# Shaping an antibody against a 2-oxoglutarate dehydrogenase E1 domain

The starting design is an antibody Fv resting on helices and loops of its target, a 2-oxoglutarate dehydrogenase E1 component/KDG C-terminal domain-containing protein from Mucoromycota. All structures and binding effects here are computed, not measured.

Target: MGPGTSFQPVLGDSTIEDTSQVEKVVFVSGKFYYDLVKEREQRGMKDRMALVRIEELSPFPKNELKKEIEKYQQASEFVWCQEEPQNAGAYAFMSPRLNQLIPEGKVSFLVK

Starting design: VH: QVQLQESGPGLVKPSETLSLTCTVSGFSISNNVWHWVRQAPGKGLEWLGVIRSGGRTTYNTPFTSRLTISVDTSKNQFSLKLSSVTAADTAVYYCARSESYSFLHWGQGTLVTVSS VL: EIVLTQSPDFQSVTPKEKVTITCRASQSIAWLLHWYQQKPDQSPKLLIKHADELESGIPSRFSGSGSGTDFTLTINSLEAEDAATYYCQQFINGLATFGQGTKLEIK

Structure prediction before any mutation:
């Protein structure tokens, strides 16, 4: 991979200035990201909630996700958020993989 | 190059307040994350608390009622005050800077003895 | 509170030996564990961050491994200067804790 460009299957939240103050990290894929940005603003959570975009779920971007999690070790909650019900969307793929990556008792799933 | 140096009285009487200052060079105090850690003689390391950019603090549970960590940006310093000390508070006190939740830079440490 | 329990508390070792020190967390902390060396009358020194990332300037004879609850610090060919106390540390939930320490002495 040459200098200055790379494919990034995970996009961190560049709006977060101090990661040590973030309480909740939300992983999201696709256009639902934009709805979550609006929801964060309406709730006044900008500095306390990070929105991490996953641009490619497969192959699972384990190393890129580990780097994002390392930024937010103080966060009390890591959330996979999708519009689909639990039996649809990426839940079945993401649930076991995120549970393996994230400290015990800190992962949750927000589905419809 | 980051350098941290603890200063303050080496002897404190029981029931009084232990007060220490960490002087920082090489980094701006307001753009970093600063900690106090102590070590009783012959014992292990004990984390006391942290102050983050913006001044937000978190204290280890046993110390929440007695500990204050603060910043003086004009002097590029941060400080520790521990009230109502006992002999159990005798320790070497370290200031430290964290990066990615690990303690990368440490002061040399200063021994504070609590004794009548 | 996440408790870190190190093993052994103390080990007497011969130079050139491979040394293994363990750290067990009371709950999963993923790979978010760090290791320190402290020589007598000195400040702690960061060796390894995030379970297996060697800090710049640390000799390659040091390595780390593990995830979840079980972590290992390895010194592949021990040198006399490695006589020290070793600590693991984590910072989950905004509260840092250290293991109780493992003291290595050289025979």
């Amino acid at each position: 991979m040459g200098p200055g460009t790379s494919f990034q299957p995970v996009l961190g939240d560049s709006t977060i200035e101090d990661t040590s103050q973030v309480e909740k990290v939300v992983f999201v894929s696709g256009k639902f990201y934009y709805d979550l940005v609006k929801e964060r603003e309406q709730r006044g959570m900008k500095d306390r909630m990070a929105l991490v975009r996953i641009e490619e779920l497969s192959p699972f971007p384990k190393n890129e996700l580990k780097k994002e999690i390392e930024k937010y070790q103080q966060a009390s909650e890591f959330v996979w958020c999708q519009e689909e019900p639990q039996n649809a969307g990426a839940y079945a793929f993401m649930s076991p993989r995120l549970n393996q990556l994230i400290p015990e008792g800190k992962v949750s799933f927000l589905v419809k | 190059q980051v350098q941290l140096q603890e200063s303050g009285p080496g002897l404190v009487k029981p029931s009084e307040t232990l007060s220490l200052t960490c002087t920082v060079s090489g980094f701006s105090i307001s753009n970093n994350v600063w900690h106090w850690v102590r070590q009783a003689p012959g014992k292990g390391l004990e984390w006391l608390g942290v102050i983050r950019s913006g001044g937000r603090t978190t204290y280890n549970t046993p110390f929440t009622s007695r500990l204050t960590i603060s910043v003086d940006t004009s002097k590029n310093q941060f400080s520790l005050k521990l009230s109502s000390v006992t002999a159990a508070d005798t320790a070497v006190y370290y200031c430290a800077r964290s990066e990615s939740y690990s303690f990368l830079h440490w002061g040399q440490g200063t021994l504070v003895t609590v004794s009548s | 509170e996440i408790v870190l329990t190190q093993s052994p508390d103390f080990q007497s070792v011969t130079p050139k030996e491979k040394v293994t020190i363990t750290c067990r967390a009371s709950q999963s902390i993923a790979w978010l564990l760090h290791w320190y060396q402290q020589k007598p009358d000195q400040s702690p020194k960061l060796l390894i961050k995030h379970a297996d990332e060697l800090e710049s300037g640390i000799p390659s004879r040091f390595s780390g491994s593990g995830s979840g609850t079980d972590f290992t610090l390895t010194i592949n060919s021990l040198e006399a200067e490695d006589a020290a106390t070793y600590y693991c540390q984590q910072f989950i939930n905004g509260l840092a804790t250290f293991g109780q320490g493992t003291k290595l002495e050289i025979k």

Numbering is sequential along each chain. Antibody residues carry VH or VL, and unprefixed residues belong to the target.

In CDR-H2, VH Arg52 and VH Ser53 meet a polar patch formed by Asp18, Ser20, Gln21 and Gln74. VH Tyr101, in CDR-H3, lies along Glu70 through Gln74. In CDR-L1, VL Trp31 covers the helical residues Lys66, Ile69, Glu70 and Leu101, while VL Ser28 and VL Ala30 follow the loop holding Pro103 and Glu104. Each candidate is made from, and compared with, the incumbent: the best design so far.

## Candidate 1

The prediction for VH p.Asn31Lys with VL p.Trp31Phe is favorable, and both enter the incumbent. The smaller VL ring still covers Lys66, Ile69 and Glu70, giving up Leu101 and a hydrogen bond to Glu70. VL Ala30 now reaches Leu101, suggesting a closer fit. VH position 31, in CDR-H1, has no stable contact before or after, but the two effects cannot be separated.

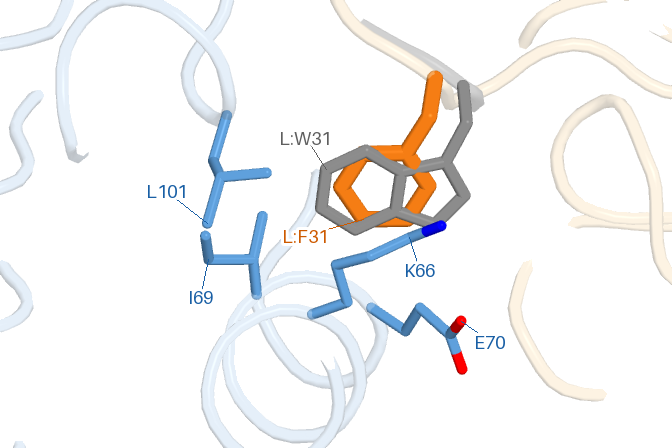
VL p.Trp31Phe, with the old side chain gray, the new one orange, and target Lys66, Ile69, Glu70 and Leu101 blue. In every panel, a dashed line is a polar contact in that particular model; the description keeps to bonds found in a majority of the models.

## Candidate 2

VH p.Tyr101Thr with VL p.Glu53Asn appears to impair predicted binding severely. The tyrosine lies against Gln73 and Gln74, and the CDR-L2 glutamate forms a salt bridge with Lys67. Losing the ring or the charge could matter, but the candidate cannot be reliably placed on the target.

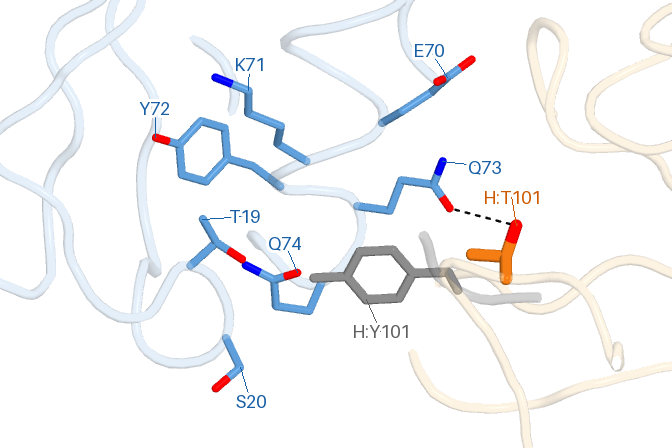
VH p.Tyr101Thr beside target Glu70 through Gln74.

## Candidate 3

VL p.Ser28Met and VL p.Ile29Ser, placed in the incumbent, shift modelled binding sharply for the worse. VL Ser28 pairs backbone to backbone with Glu104, while VL Ile29 grazes Pro103. No dependable complex emerges; perhaps exchanging polar and hydrophobic side chains distorts CDR-L1.

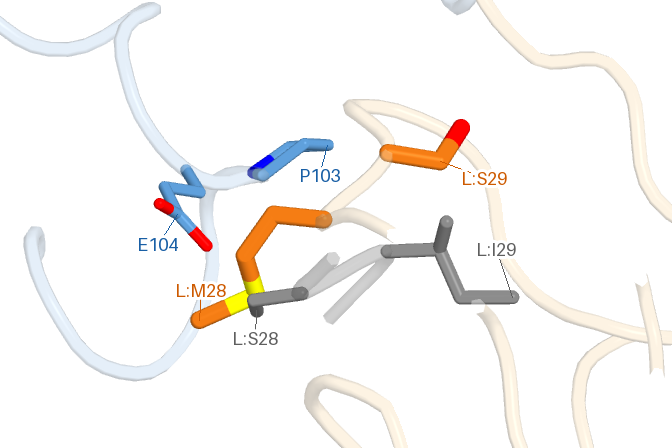
VL p.Ser28Met and VL p.Ile29Ser, overlaid on the incumbent's pose, near target Pro103 and Glu104.

## Candidate 4

For VH p.Arg52Leu with VL p.Leu32Val, the computed effect is unfavorable. The VH leucine only brushes Ser20, whereas arginine also brushes Gln74. The shorter VL valine keeps Gln73 but loses Pro103. Hydrogen bonds to Ser20 and Gln73 disappear elsewhere, and new contacts with Lys66 and Tyr72 apparently do not compensate.

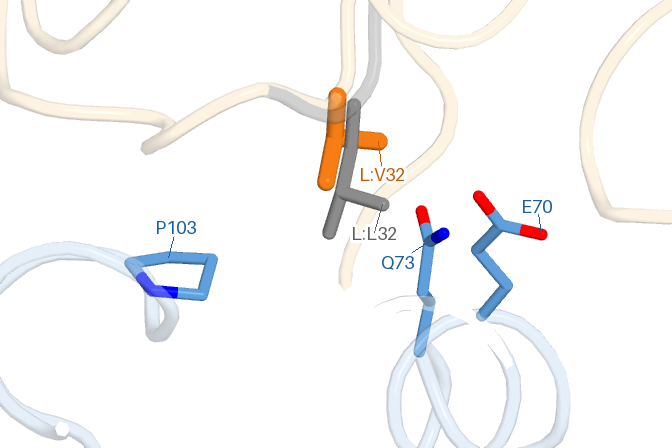
VL p.Leu32Val with target Glu70, Gln73 and Pro103.

## Candidate 5

VH p.Ser100Gln with VL p.Ala30Phe appears to weaken modelled binding greatly. In the incumbent, the VH Ser100 backbone bonds to Gln73, and VL Ala30 nestles against Leu101, Ile102 and Pro103. A phenyl ring may not fit there, although the new arrangement is too uncertain to tell.

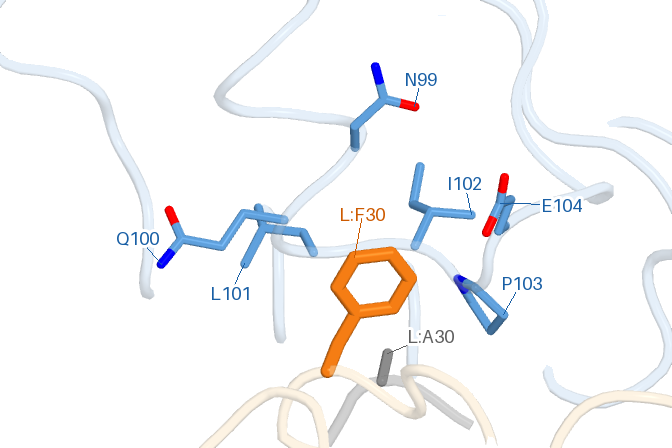
VL p.Ala30Phe beside target Asn99 through Glu104.

## Candidate 6

Introducing VH p.Arg52Glu, VL p.Phe31Asp and VL p.Leu32Ile shifts predicted binding very unfavorably, leaving no trustworthy structure. Aspartate replaces the ring lying on Ile69 and Glu70, and might repel the latter. The other mutations alter light contacts with Ser20 and Gln74 and packing against Gln73 and Pro103.

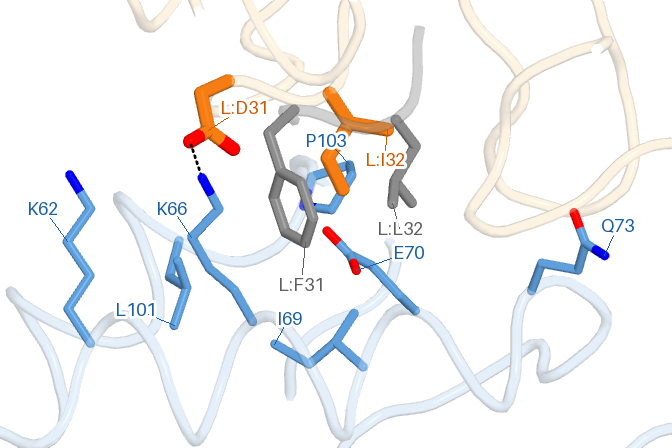
VL p.Phe31Asp and VL p.Leu32Ile near target Lys66, Ile69, Glu70, Gln73 and Pro103.

## Candidate 7

The prediction for VH p.Ser53His, VH p.Arg56Leu and VL p.Phe31Gln is strongly unfavorable, with the pose unresolved. Leucine cannot reproduce the arginine's salt bridge to Asp18 or hydrogen bond to Ser20. Histidine adds bulk near Asp18, and glutamine may cover Ile69 less well than a ring.

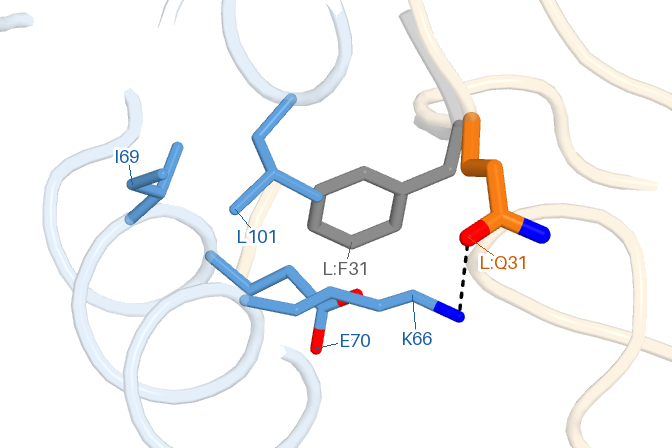
VL p.Phe31Gln with target Lys66, Ile69, Glu70 and Leu101.

## Candidate 8

VH p.Tyr101Phe with VL p.Ile29Arg appears to impair computed binding heavily. The ring beside Gln73 and Gln74 loses only its hydroxyl, while a hydrophobic residue near Pro103 becomes charged. Without a credible pose, neither mutation can be singled out.

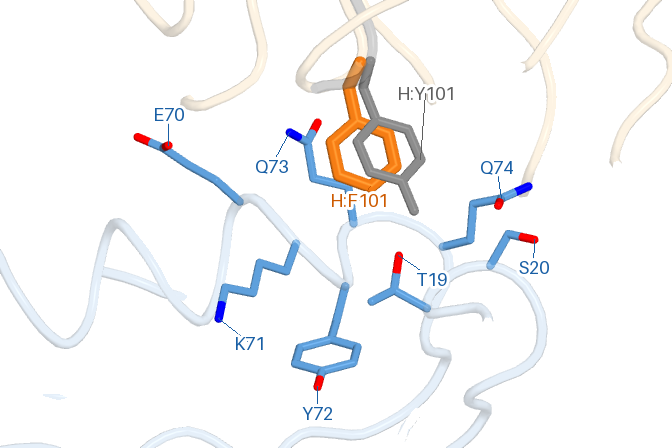
VH p.Tyr101Phe, overlaid on the incumbent's pose, beside target Glu70 through Gln74.

## Candidate 9

VH p.Ser102Tyr and VL p.Gly94Arg, placed in the incumbent, shift predicted binding favorably, and both are kept. Where glycine hardly reaches Gln74, the CDR-L3 arginine lies against it, bonds to it through its own backbone, and hydrogen-bonds to the Ser20 backbone. This reach plausibly offsets two bonds lost at Gln73. VH position 102 has no lasting contact either way, though it could act indirectly.

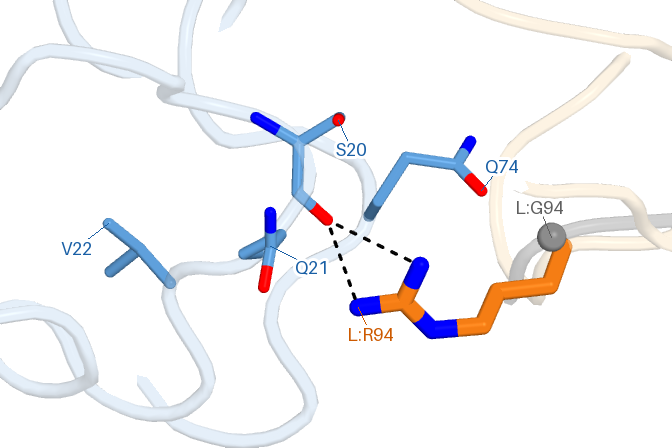
VL p.Gly94Arg with target Ser20, Gln21, Val22 and Gln74.

## Candidate 10

For VH p.Tyr101Asn with VL p.Ala30Met, the modelled effect is strongly unfavorable. Asparagine removes the ring beside Gln73 and Gln74, and methionine may crowd Leu101 through Pro103. Both explanations are tentative because the candidate finds no convincing placement.

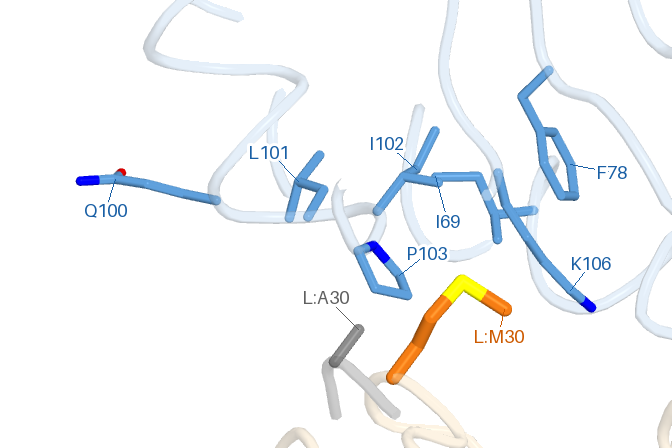
VL p.Ala30Met near target Leu101, Ile102 and Pro103.

## Candidate 11

VH p.Arg52Ser, VL p.Phe31Gln and VL p.Arg94Gln together appear to weaken predicted binding greatly. VH Ser52 only skims Ser20 and Gln74. VL Gln31 trades broad helix packing for a hydrogen bond to Lys66, and VL Gln94 holds Gln74 but loses Ser20. The antibody shifts and VH Arg56 loses its salt bridge; new hydrogen bonds elsewhere seem insufficient compensation.

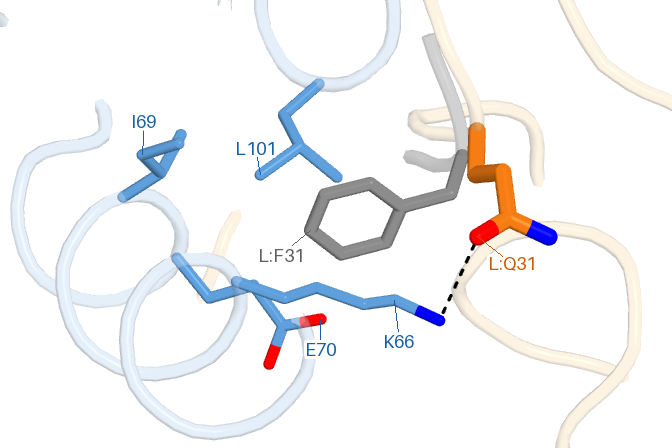
VL p.Phe31Gln beside target Lys66, Ile69, Glu70 and Leu101.

## Candidate 12

Adding VL p.Phe91Val and VL p.Ile92Val to the incumbent shifts computed binding unfavorably. These CDR-L3 positions lose their backbone hydrogen bonds to Gln74 and Lys106 respectively, though Pro103 stays covered. VH Arg56 also releases Asp18 and Ser20. The missing ring may help support CDR-L3.

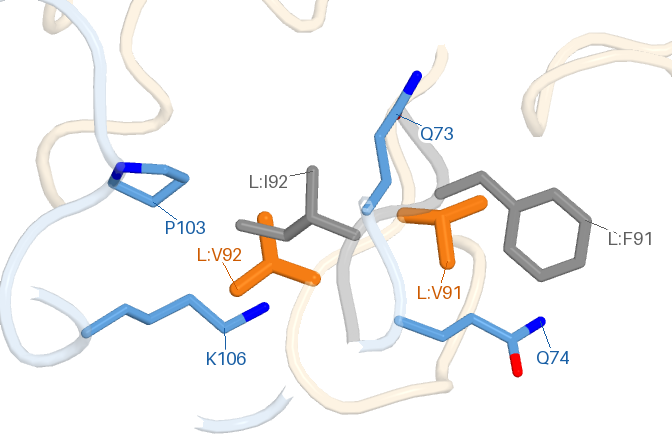
VL p.Phe91Val and VL p.Ile92Val with target Gln73, Gln74, Pro103 and Lys106.

## Candidate 13

The prediction for VL p.Phe31Trp with VL p.Arg94Gly, both reversions, is strongly unfavorable. Tryptophan regains Leu101 as VL Ala30 loses it, and glycine gives up the bonds to Ser20 and Gln74. The VH Arg56 salt bridge also breaks. The lost polar contacts are a plausible cause, but the larger ring may contribute.

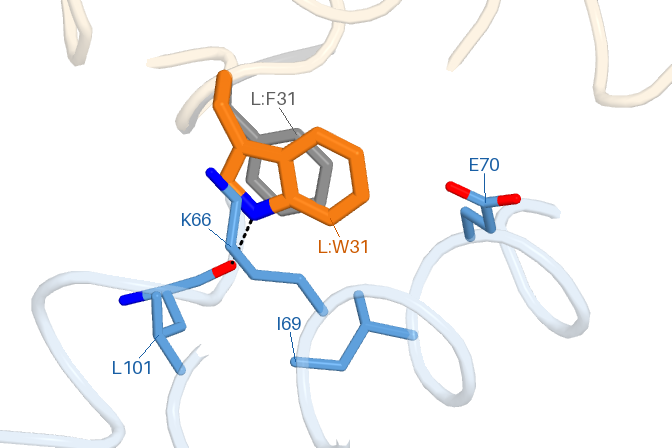
VL p.Phe31Trp with target Lys66, Ile69, Glu70 and Leu101.

## Candidate 14

VH p.Arg52Ser, VL p.Phe91Tyr and VL p.Ile92Val appear to improve predicted binding, and all three join the incumbent. VH Ser52 exchanges packing against Ser20 for a hydrogen bond to Gln74. VL Tyr91 rests on Gln73 and bonds to Gln74 through its side chain instead of its backbone, while VL Val92 keeps Pro103 but loses Lys106.

The pose shifts, bringing VH Val33 against both glutamines as VH Arg56 leaves Asp18. The same serine and valine occur in candidates 11 and 12 respectively, so the combination probably matters.

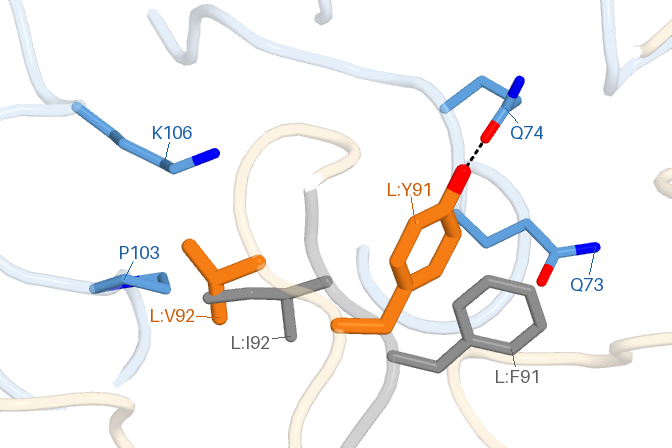
VL p.Phe91Tyr and VL p.Ile92Val with target Gln73, Gln74, Pro103 and Lys106.

## Candidate 15

VH p.Asn32Glu, VH p.Ser53Asn and VL p.Gln27Met leave modelled binding about where it is, so the incumbent stands. VH Asn53 keeps the bond to Asp18 but drops Ser20 and Gln21. VH Glu32 loses a faint contact with Ser20, and VL position 27 still just brushes Glu104. These positions seem tolerant, even though VL Arg94 also loses its bond to Gln74.

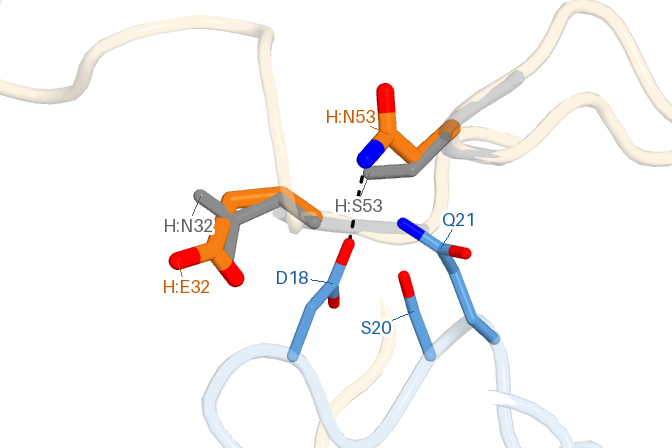
VH p.Ser53Asn and VH p.Asn32Glu near target Asp18, Ser20 and Gln21.

## Candidate 16

For VH p.Ser52Arg with VL p.Arg94Gly, the computed effect is strongly unfavorable. The restored VH arginine bonds to Ser20 as well as Gln74, but VL Gly94 scarcely meets Gln74. The pose moves and VH Val33 leaves both glutamines, suggesting that enclosing them matters more than the contacts gained.

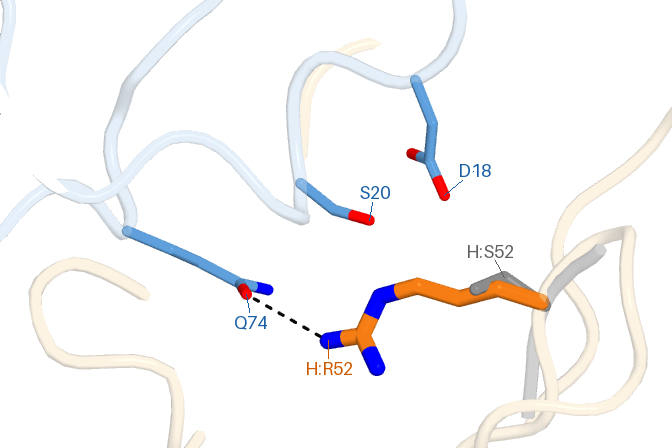
VH p.Ser52Arg, with the incumbent overlaid on the new pose, near target Asp18, Ser20 and Gln74.

## What the target wants

Candidate 14 is the best overall, predicted to bind far better than the start. It carries VH p.Asn31Lys, p.Arg52Ser and p.Ser102Tyr, with VL p.Trp31Phe, p.Phe91Tyr, p.Ile92Val and p.Gly94Arg.

Final design: VH: QVQLQESGPGLVKPSETLSLTCTVSGFSISKNVWHWVRQAPGKGLEWLGVISSGGRTTYNTPFTSRLTISVDTSKNQFSLKLSSVTAADTAVYYCARSESYYFLHWGQGTLVTVSS VL: EIVLTQSPDFQSVTPKEKVTITCRASQSIAFLLHWYQQKPDQSPKLLIKHADELESGIPSRFSGSGSGTDFTLTINSLEAEDAATYYCQQYVNRLATFGQGTKLEIK

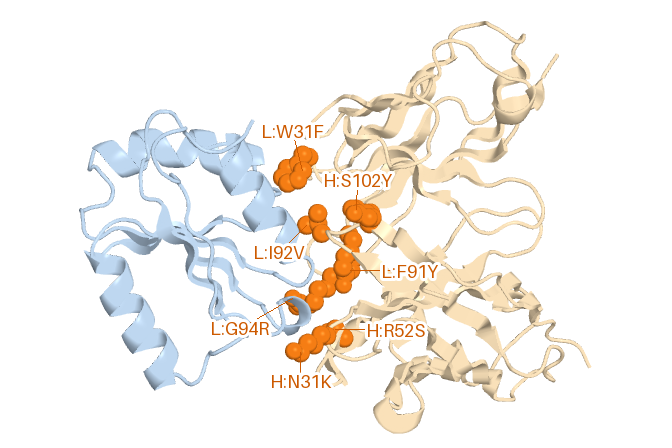
The final complex, with the target pale blue, the antibody pale orange and side chains that differ from the start as orange spheres.

The predictions favor surrounding target Gln73 and Gln74 with packing and hydrogen bonds: tyrosines at VH 101 and VL 91, valine at VH 33, a long arginine at VL 94 and, in that company, a small serine at VH 52. They also favor phenylalanine at VL 31 against the Lys66–Glu70 helix, a small alanine at VL 30, aliphatic side chains at VL 32 and VL 92 against Pro103, and backbone pairing between VL Ser28 and Glu104. At VH 53, serine or asparagine can bond to Asp18.

They disfavor bulk at VL 30, polar or charged replacements at VL 29 and VL 31, and giving up VH Tyr101, VL Arg94 or the ring at VL 91. Because every candidate combines mutations, each single-position preference remains an inference.